# An antibody Fv against a MerR-type HTH protein

The target is an HTH merR-type domain-containing protein from Lactobacillaceae.

Target sequence: MAYSIGQVAEKTGLSSYTLRYYDKEGLMPFVHRGNGGRREFTENDMDFVDLISCLKETGMSLKEIRDFVKYVNGRQYYFGRTISYV

Starting heavy (HC) and light (LC) chains, each numbered sequentially: VH: QVQLVQSGAEVKKPGASVKVSCKASGYTFTRYDIHWVRQAPGQGLEWMGTIDTEDGKANYAQKFQGRVSMTRDTSTSTVYMELSSLRYEDTAVYYCARDEGDDDSGDDPDFGDGFGYWGQGTLVTVSS VL: QSVLTQPASVSGSPGQSITISCTGTSSVNIEDVEVSWYQQHPGKAPKLMIYENNKRPSGVSSRFSGSKSGNTASLTISGLQAEDEADYYCFSILDPDRNVFGGGTKLTVL

Here is the predicted structure of the unmutated complex.
């Protein structure tokens, strides 16, 4: 089931503005726009948004988070296992 | 043509509140965030916060947390900034500005990193 | 004091080039975020001159260019003209609740 950015904001407690910031800064490479150009999030994507927010709270730099996300995203849905291990 | 038209100048006493309006036209109102930026006389620009015009959620600079409220009315394409507990140092010109996100065929706005369209400014004077 | 440091003033003669710097303080890193630049003439609203470090909006002269190296962004104005005399501000989004303008630089054209 695909979630809108507004639904993700509601479920995660983040503002849509914050989510757009994460996207612009390359923290959400897994998010894509569906037909009609709206962002579509899976349930795994929402868990990853929560992880990104947690990593920022621990003081990781924007660059470090971006590199981590690119690494995890390139491993095709090992995301859940990687996140659980971290 | 994109246009942001602000309400007129205000004179307020310390401790009062002021509510400035910014009416947007010439574009789809809910597709762009609106920011508020102020400038005290002879001073630099200071970001106050932003409002997401679609969902009505705002982000405020820490300095103004608890004193500022940003709202919007989609039926009139208007945003509002209310600043309470006014002090002499709140005397400034208050601007609204449209965040220029990447154009994506009219869906979710991108996070823009530039303010391409500005209101004319609203002078708020706090004086006893 | 802004956490983005700009020189208070710079000056140049018509036809010359000048550069205005914008540097994060020790607690602020703009290396991995984008910088924009605004021009403001007296009594007027600011005008966007550069976004995403080095991009110009439509209608902005190619005499204006932006760059960033490490923790310092730069605005360069070539072929300086009298109408370039204005205040210039850098701007960056350090966090969704922490959007910051530099302290501003007054450019005088002699």
């Amino acid at each position: 089931m695909a979630y809108s950015i507004g639904q993700v904001a509601e479920k995660t407690g983040l503002s849509s503005y914050t989510l757009r910031y994460y996207d612009k800064e390359g923290l959400m490479p897994f998010v894509h726009r569906g037909n009609g150009g709206r962002r579509e999030f899976t349930e795994n994507d929402m868990d990853f948004v929560d992880l990104i927010s947690c990593l920022k709270e621990t003081g990781m730099s924007l660059k470090e988070i971006r590199d981590f996300v690119k690494y995890v995203n390139g491993r095709q849905y090992y995301f859940g296992r990687t996140i659980s291990y971290v | 043509q994109v246009q942001l038209v602000q309400s007129g100048a205000e004179v307020k006493k310390p401790g009062a509140s002021v509510k400035v309006s910014c009416k947007a036209s010439g574009y789809t109102f809910t597709r762009y965030d609106i920011h508020w930026v102020r400038q005290a006389p002879g001073q630099g620009l200071e970001w106050m916060g932003t409002i997401d015009t679609e969902d009505g959620k705002a982000n405020y600079a820490q300095k103004f947390q608890g004193r500022v409220s940003m709202t919007r009315d989609t039926s009139t394409s208007t945003v509002y900034m209310e600043l309470s507990s006014l002090r002499y140092e709140d005397t400034a010109v208050y601007y609204c500005a449209r965040d220029e996100g990447d154009d994506d065929s009219g869906d979710d706005p991108d996070f823009g990193d530039g303010f391409g369209y500005w209101g004319q400014g609203t002078l708020v004077t706090v004086s006893s | 004091q802004s956490v983005l440091t700009q020189p208070a003033s710079v000056s140049g003669s018509p036809g010359q080039s000048i550069t205005i710097s914008c540097t994060g303080t020790s607690s602020v890193n703009i290396e991995d975020v984008e910088v924009s630049w605004y021009q403001q003439h007296p009594g007027k609203a600011p005008k966007l001159m550069i976004y995403e470090n080095n991009k110009r909006p439509s209608g902005v002269s190619s005499r204006f260019s932006g760059s960033k190296s490490g923790n310092t962004a730069s605005l360069t104005i070539s072929g300086l003209q009298a109408e370039d005399e204005a205040d210039y501000y850098c701007f960056s989004i350090l966090d969704p609740d922490r959007n910051v303008f530099g302290g501003g630089t007054k450019l005088t054209v002699l």

All structures and binding effects here are model predictions, and experiments might show otherwise.

## CDR-H3 and the target's arginines

With HC aspartate 99 to alanine and HC aspartate 104 to glycine, predicted affinity goes up. These CDR-H3 aspartates only graze target Tyr17 and Arg33, respectively, and their replacements make no lasting contact. Shedding poorly paired charges may help this acidic loop. The variant becomes the parent, the design on which further changes are made.

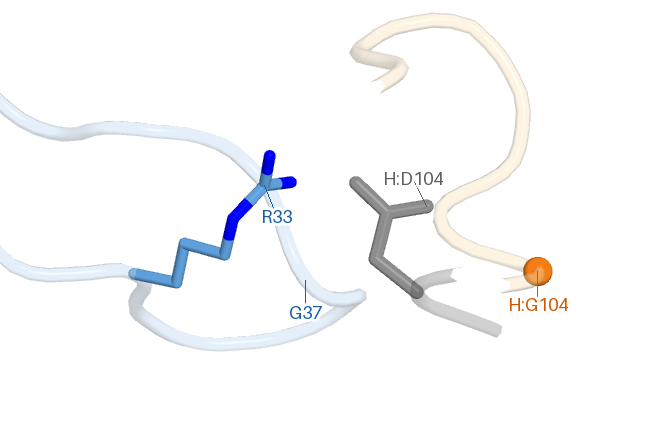
HC aspartate 104 to glycine near target Arg33 and Gly37, with the old side chain gray, the new orange and the target blue. Dashes in these pictures mark polar contacts in a single prediction; the discussion ignores those that don't recur across predictions.

According to the model, HC aspartate 108 to phenylalanine with LC aspartate 32 to glutamate decreases binding. In the parent, HC Asp108 lies against target Arg38 and forms a salt bridge with Arg39, while LC Asp32 rests on target Lys63. The variant has no reliable pose, but phenylalanine cannot supply that salt bridge.

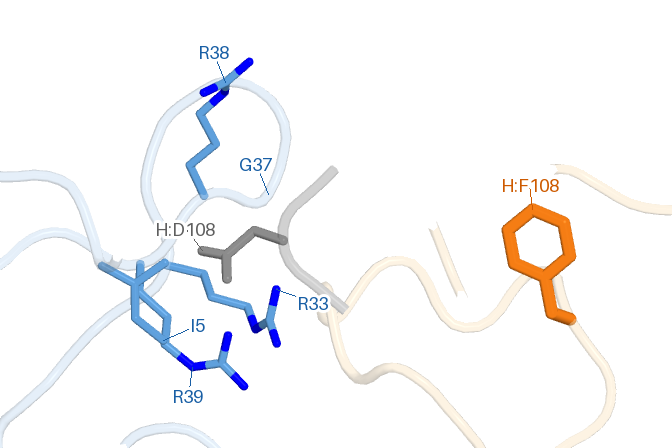
HC aspartate 108 to phenylalanine, overlaid on the earlier pose, with target Arg33, Arg38 and Arg39.

Versus the parent, HC serine 105 to lysine with HC aspartate 107 to glutamine is predicted to bind worse. HC Ser105 has no steady partner, whereas HC Asp107 pairs with target Arg38. The new pose is uncertain, though a more positive loop plausibly suits this arginine-rich surface less well.

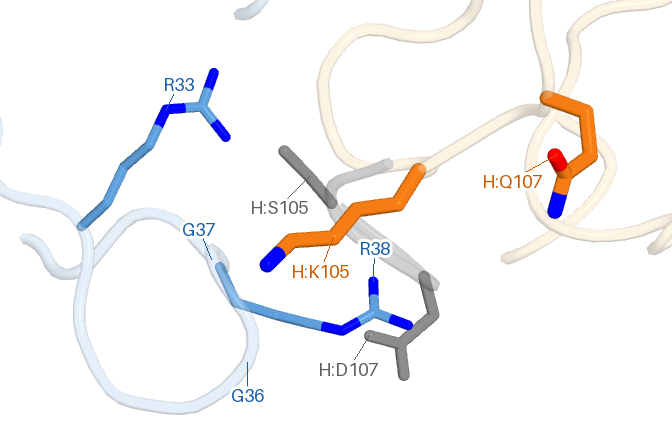
HC serine 105 to lysine and aspartate 107 to glutamine near target Arg33 and Arg38.

## Around target Tyr17, Lys24 and Glu25

Under HC asparagine 59 to serine and LC aspartate 32 to asparagine, computed affinity falls sharply. HC Asn59, in CDR-H2, hydrogen-bonds to target Ser15 and packs against Tyr17. Serine may be too short for this, and the LC change removes a negative charge beside target Lys63. With no dependable pose, the cause stays open.

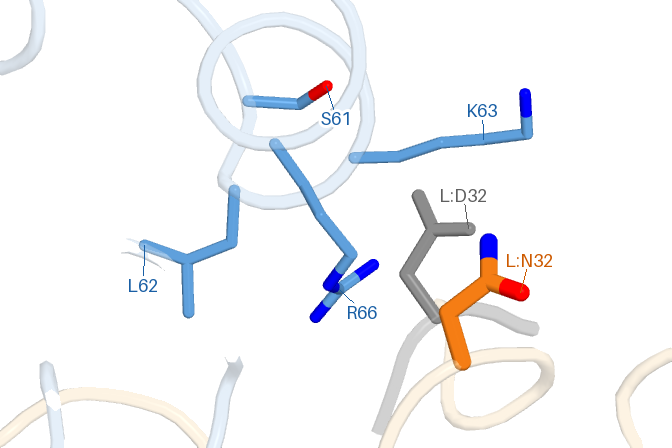
LC aspartate 32 to asparagine near target Leu62, Lys63 and Arg66.

The model has HC histidine 35 to leucine with HC aspartate 108 to valine greatly decreasing binding. The first removes a CDR-H1 ring that rests against target Tyr17, and the second removes the carboxylate paired with target Arg39. Either could matter, and the model cannot place the variant with confidence.

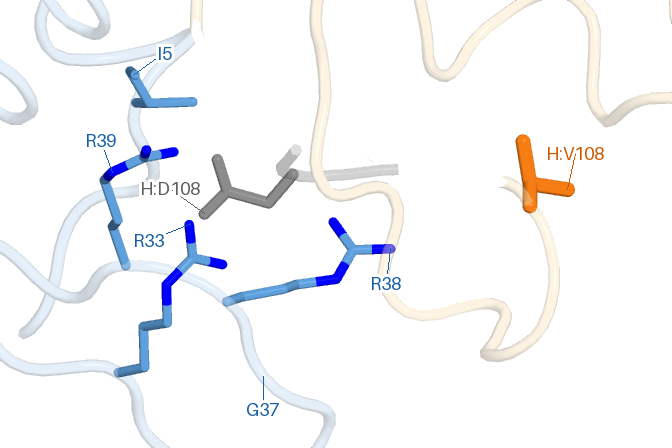
HC aspartate 108 to valine, overlaid on the earlier pose, with target Arg33, Arg38 and Arg39.

Compared with the parent, HC aspartate 113 to tyrosine with LC glutamate 34 to lysine is predicted to bind far better. Both acids pair with target Lys24, but LC Glu34 also sits close to the like charge of target Glu25. Now HC Tyr113 packs along Lys24 and hydrogen-bonds to Glu25, while LC Lys34 forms a salt bridge with Glu25. Turning repulsion into attraction probably contributes, and this variant becomes the parent.

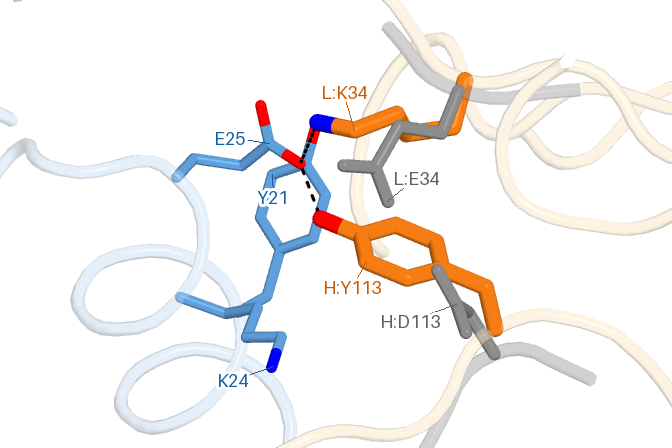
HC aspartate 113 to tyrosine and LC glutamate 34 to lysine beside target Tyr21, Lys24 and Glu25.

## CDR-H2 and the light-chain loops

With HC lysine 57 to alanine and LC isoleucine 93 to valine, predicted affinity goes down. HC Lys57 hydrogen-bonds to the backbone of target Ala9 and lies against Ser15, which alanine scarcely reaches. LC Val93 still packs on target Tyr21 and adds a backbone hydrogen bond to it, so losing the lysine seems the likelier cause.

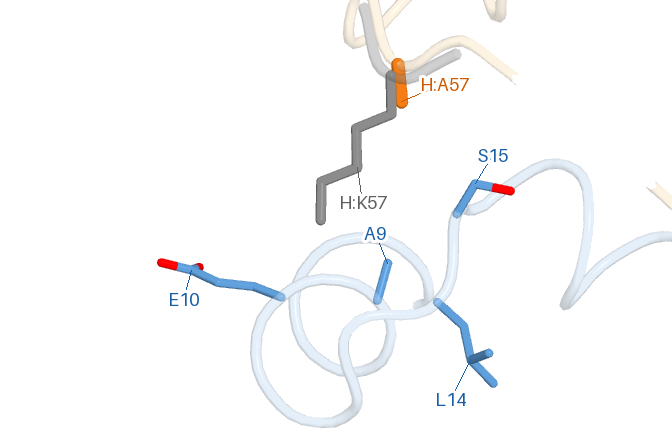
HC lysine 57 to alanine near target Ala9, Glu10 and Ser15.

According to the model, HC aspartate 52 to asparagine with LC isoleucine 93 to threonine leaves binding about the same. HC Asn52 gives up a salt bridge to target Arg20 and a hydrogen bond to the Tyr17 backbone. LC Thr93 keeps the packing on target Tyr21 and gains a backbone hydrogen bond. The effects may be small or may cancel, and the parent stays.

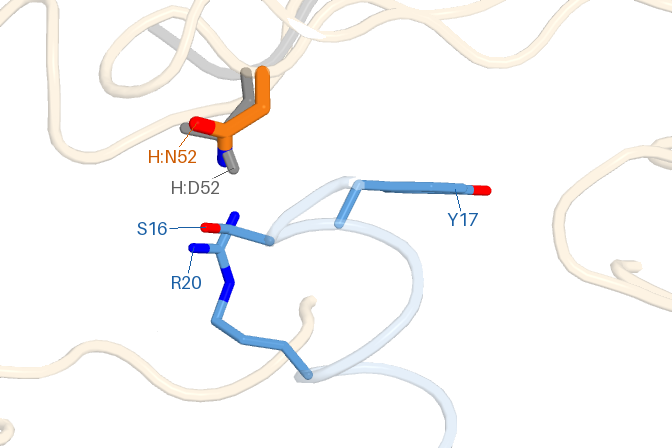
HC aspartate 52 to asparagine near target Ser16, Tyr17 and Arg20.

Against the parent, HC aspartate 52 to glutamate with HC tyrosine 113 to isoleucine is expected to bind far worse. HC Glu52 keeps the salt bridge to target Arg20, but nearby HC Asp55 loses its hydrogen bonds to target Ser16, perhaps displaced by the longer side chain. HC Ile113 still touches target Lys24 but has no hydroxyl to offer Glu25.

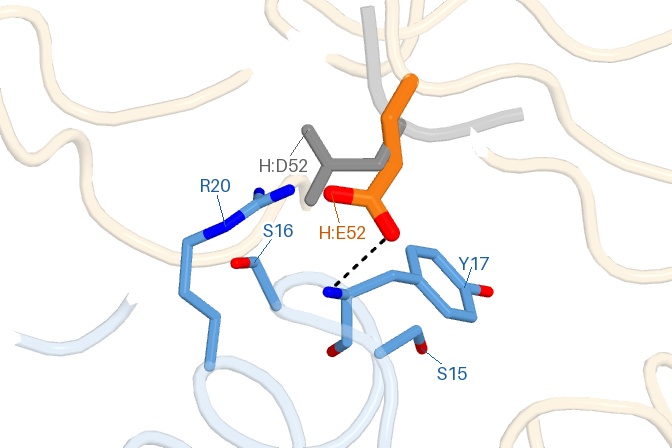
HC aspartate 52 to glutamate beside target Ser16, Tyr17 and Arg20.

Under LC valine 33 to arginine and LC asparagine 99 to glutamine, computed affinity rises. Both original residues make only glancing contact. LC Arg33 packs against target Leu62, LC Gln99 hydrogen-bonds to target Tyr17, and LC Asp32 gains hydrogen bonds to the backbone of target Leu62 and Lys63. Longer reach apparently outweighs the arginine's closeness to positive target Lys56 and some lost CDR-H2 contacts. Both changes pass into the parent.

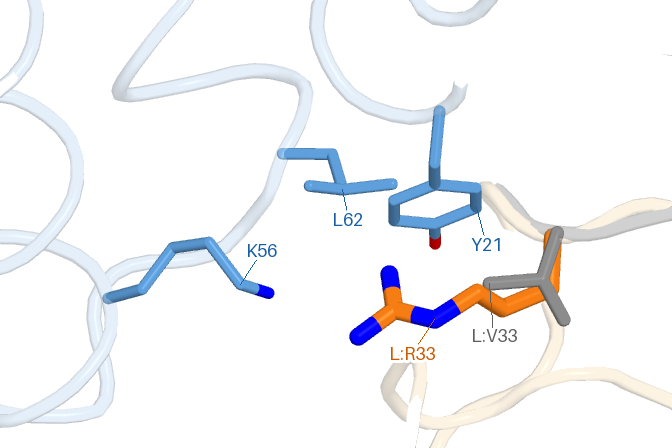
LC valine 33 to arginine near target Tyr21, Lys56 and Leu62.

## CDR-H3 along the target's Tyr17 helix

In the model, HC phenylalanine 111 to tyrosine with HC tyrosine 113 to histidine greatly decreases binding. HC Phe111 packs against target Tyr17, Arg20, Tyr21 and Lys24, whereas HC Tyr111 makes no steady contact. HC His113 keeps the hydrogen bond to target Glu25, but the pose shifts and HC Asp107 leaves target Gly36 and Arg38. The added hydroxyl may not fit.

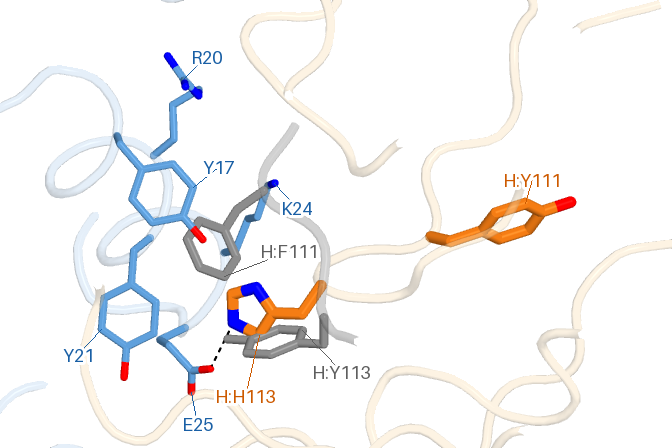
HC tyrosine 113 to histidine and phenylalanine 111 to tyrosine with target Tyr17, Tyr21, Lys24 and Glu25.

Versus the parent, HC tyrosine 32 to phenylalanine with HC aspartate 107 to glutamate is predicted to bind about equally well. Neither ring at HC 32 engages the target. HC Glu107 keeps the backbone hydrogen bond with target Gly36 but loses the salt bridge to Arg38, which therefore looks dispensable here. The parent is retained.

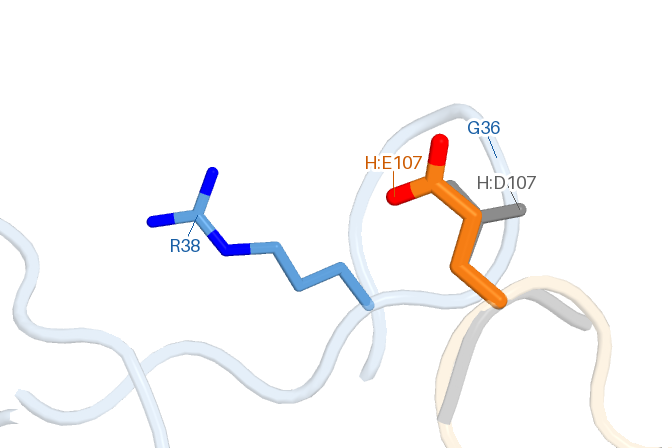
HC aspartate 107 to glutamate near target Gly36 and Arg38.

With HC aspartate 52 to asparagine and HC phenylalanine 111 to leucine, modelled affinity drops. HC Asn52 trades the salt bridge to target Arg20 for a hydrogen bond to Ser16, and HC Leu111 loses the ring's packing altogether. Since the asparagine was tolerated in another pairing, the leucine is the stronger suspect.

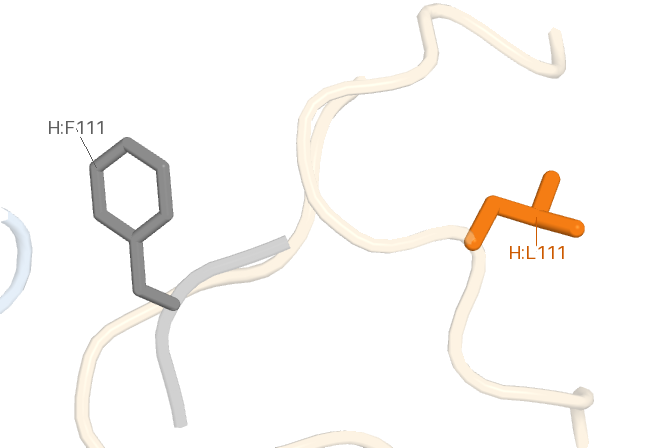
HC phenylalanine 111 to leucine, with the old binder overlaid on the new pose and no target residue near enough to draw.

According to the model, HC proline 109 to tryptophan with HC phenylalanine 111 to glutamate decreases binding steeply. The backbone of HC Pro109 hydrogen-bonds to target Arg39, while tryptophan only brushes Arg33. HC Glu111 replaces broad packing with a backbone hydrogen bond to target Lys24. HC Asp107 also loses target Gly36 and Arg38, suggesting a wider disturbance of the loop.

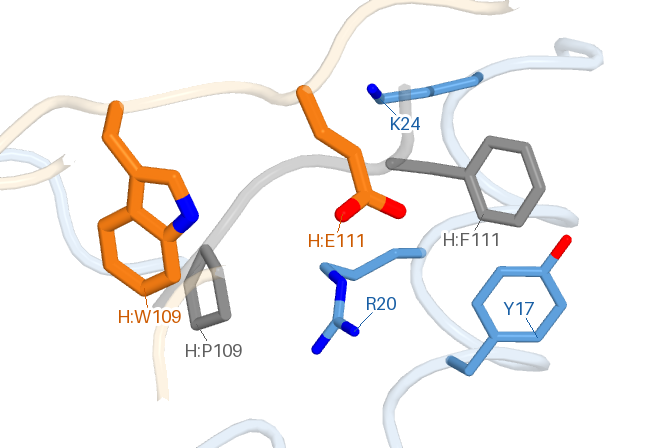
HC phenylalanine 111 to glutamate and proline 109 to tryptophan near target Tyr17, Arg20 and Lys24, with the old binder overlaid on the new pose.

Relative to the parent, HC phenylalanine 111 to glutamine with LC arginine 33 to valine is expected to bind about as well. HC Gln111 exchanges the ring's packing for a backbone hydrogen bond to target Lys24. LC Val33 loses target Leu62 but ends the repulsion with Lys56. The contacts do not readily explain why so much lost packing is tolerated. The parent stays.

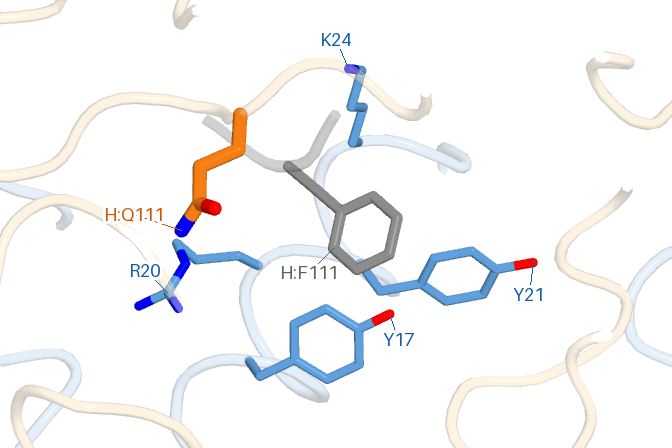
HC phenylalanine 111 to glutamine beside target Tyr17, Arg20, Tyr21 and Lys24.

Under HC aspartate 107 to tyrosine and HC phenylalanine 111 to glutamate, predicted affinity falls sharply. HC Tyr107 still meets target Gly36 and Arg38, but without a salt bridge. HC Glu111 gains one with target Arg20 while forfeiting the ring's packing. Both variants with this glutamate fare badly, unlike the one with glutamine, so the charge may be unwelcome, although it is never tested alone.

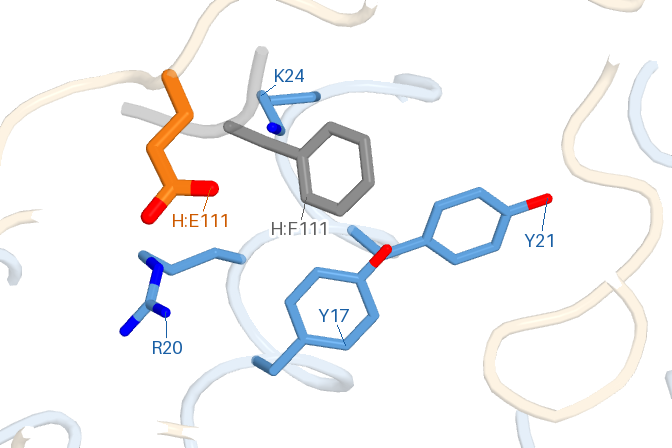
HC phenylalanine 111 to glutamate beside target Tyr17, Arg20, Tyr21 and Lys24.

## The whole interface

The best design is the last parent, which carries HC Ala99, Gly104 and Tyr113 with LC Arg33, Lys34 and Gln99. It is predicted to bind far better than the starting antibody, with a confidently modelled interface.

Final sequences: VH: QVQLVQSGAEVKKPGASVKVSCKASGYTFTRYDIHWVRQAPGQGLEWMGTIDTEDGKANYAQKFQGRVSMTRDTSTSTVYMELSSLRYEDTAVYYCARAEGDDGSGDDPDFGYGFGYWGQGTLVTVSS VL: QSVLTQPASVSGSPGQSITISCTGTSSVNIEDRKVSWYQQHPGKAPKLMIYENNKRPSGVSSRFSGSKSGNTASLTISGLQAEDEADYYCFSILDPDRQVFGGGTKLTVL

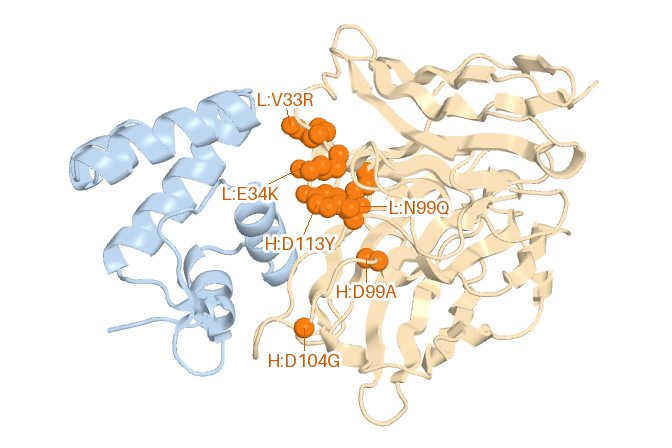
The final complex, with the target pale blue, the binder pale orange and the changed side chains as orange spheres.

The predictions favor close packing around target Tyr17 and Tyr21, supplied by HC His35, Thr50 and Phe111 and LC Ile93 and Pro96, with a hydrogen bond from LC Gln99. They favor acids facing the target's basic residues: HC Asp33 and Asp52 at Arg20, HC Asp107, Asp108 and Asp110 at Arg38 and Arg39, and LC Asp95 at Lys56. Target Glu25 prefers a positive charge and a hydrogen-bond donor, as at LC Lys34 and HC Tyr113. At the edges, polar HC Asp55, Lys57 and Asn59 suit target Ser15 and Ser16, and LC Asp32 suits the backbone of target Leu62 and Lys63.

Because every variant pairs changes, preferences at single positions remain inferences. With that caution, the predictions argue against an acid facing target Glu25, poorly paired acids in CDR-H3, hydrophobic replacements for HC Asp108, and glutamate, tyrosine or leucine at HC 111.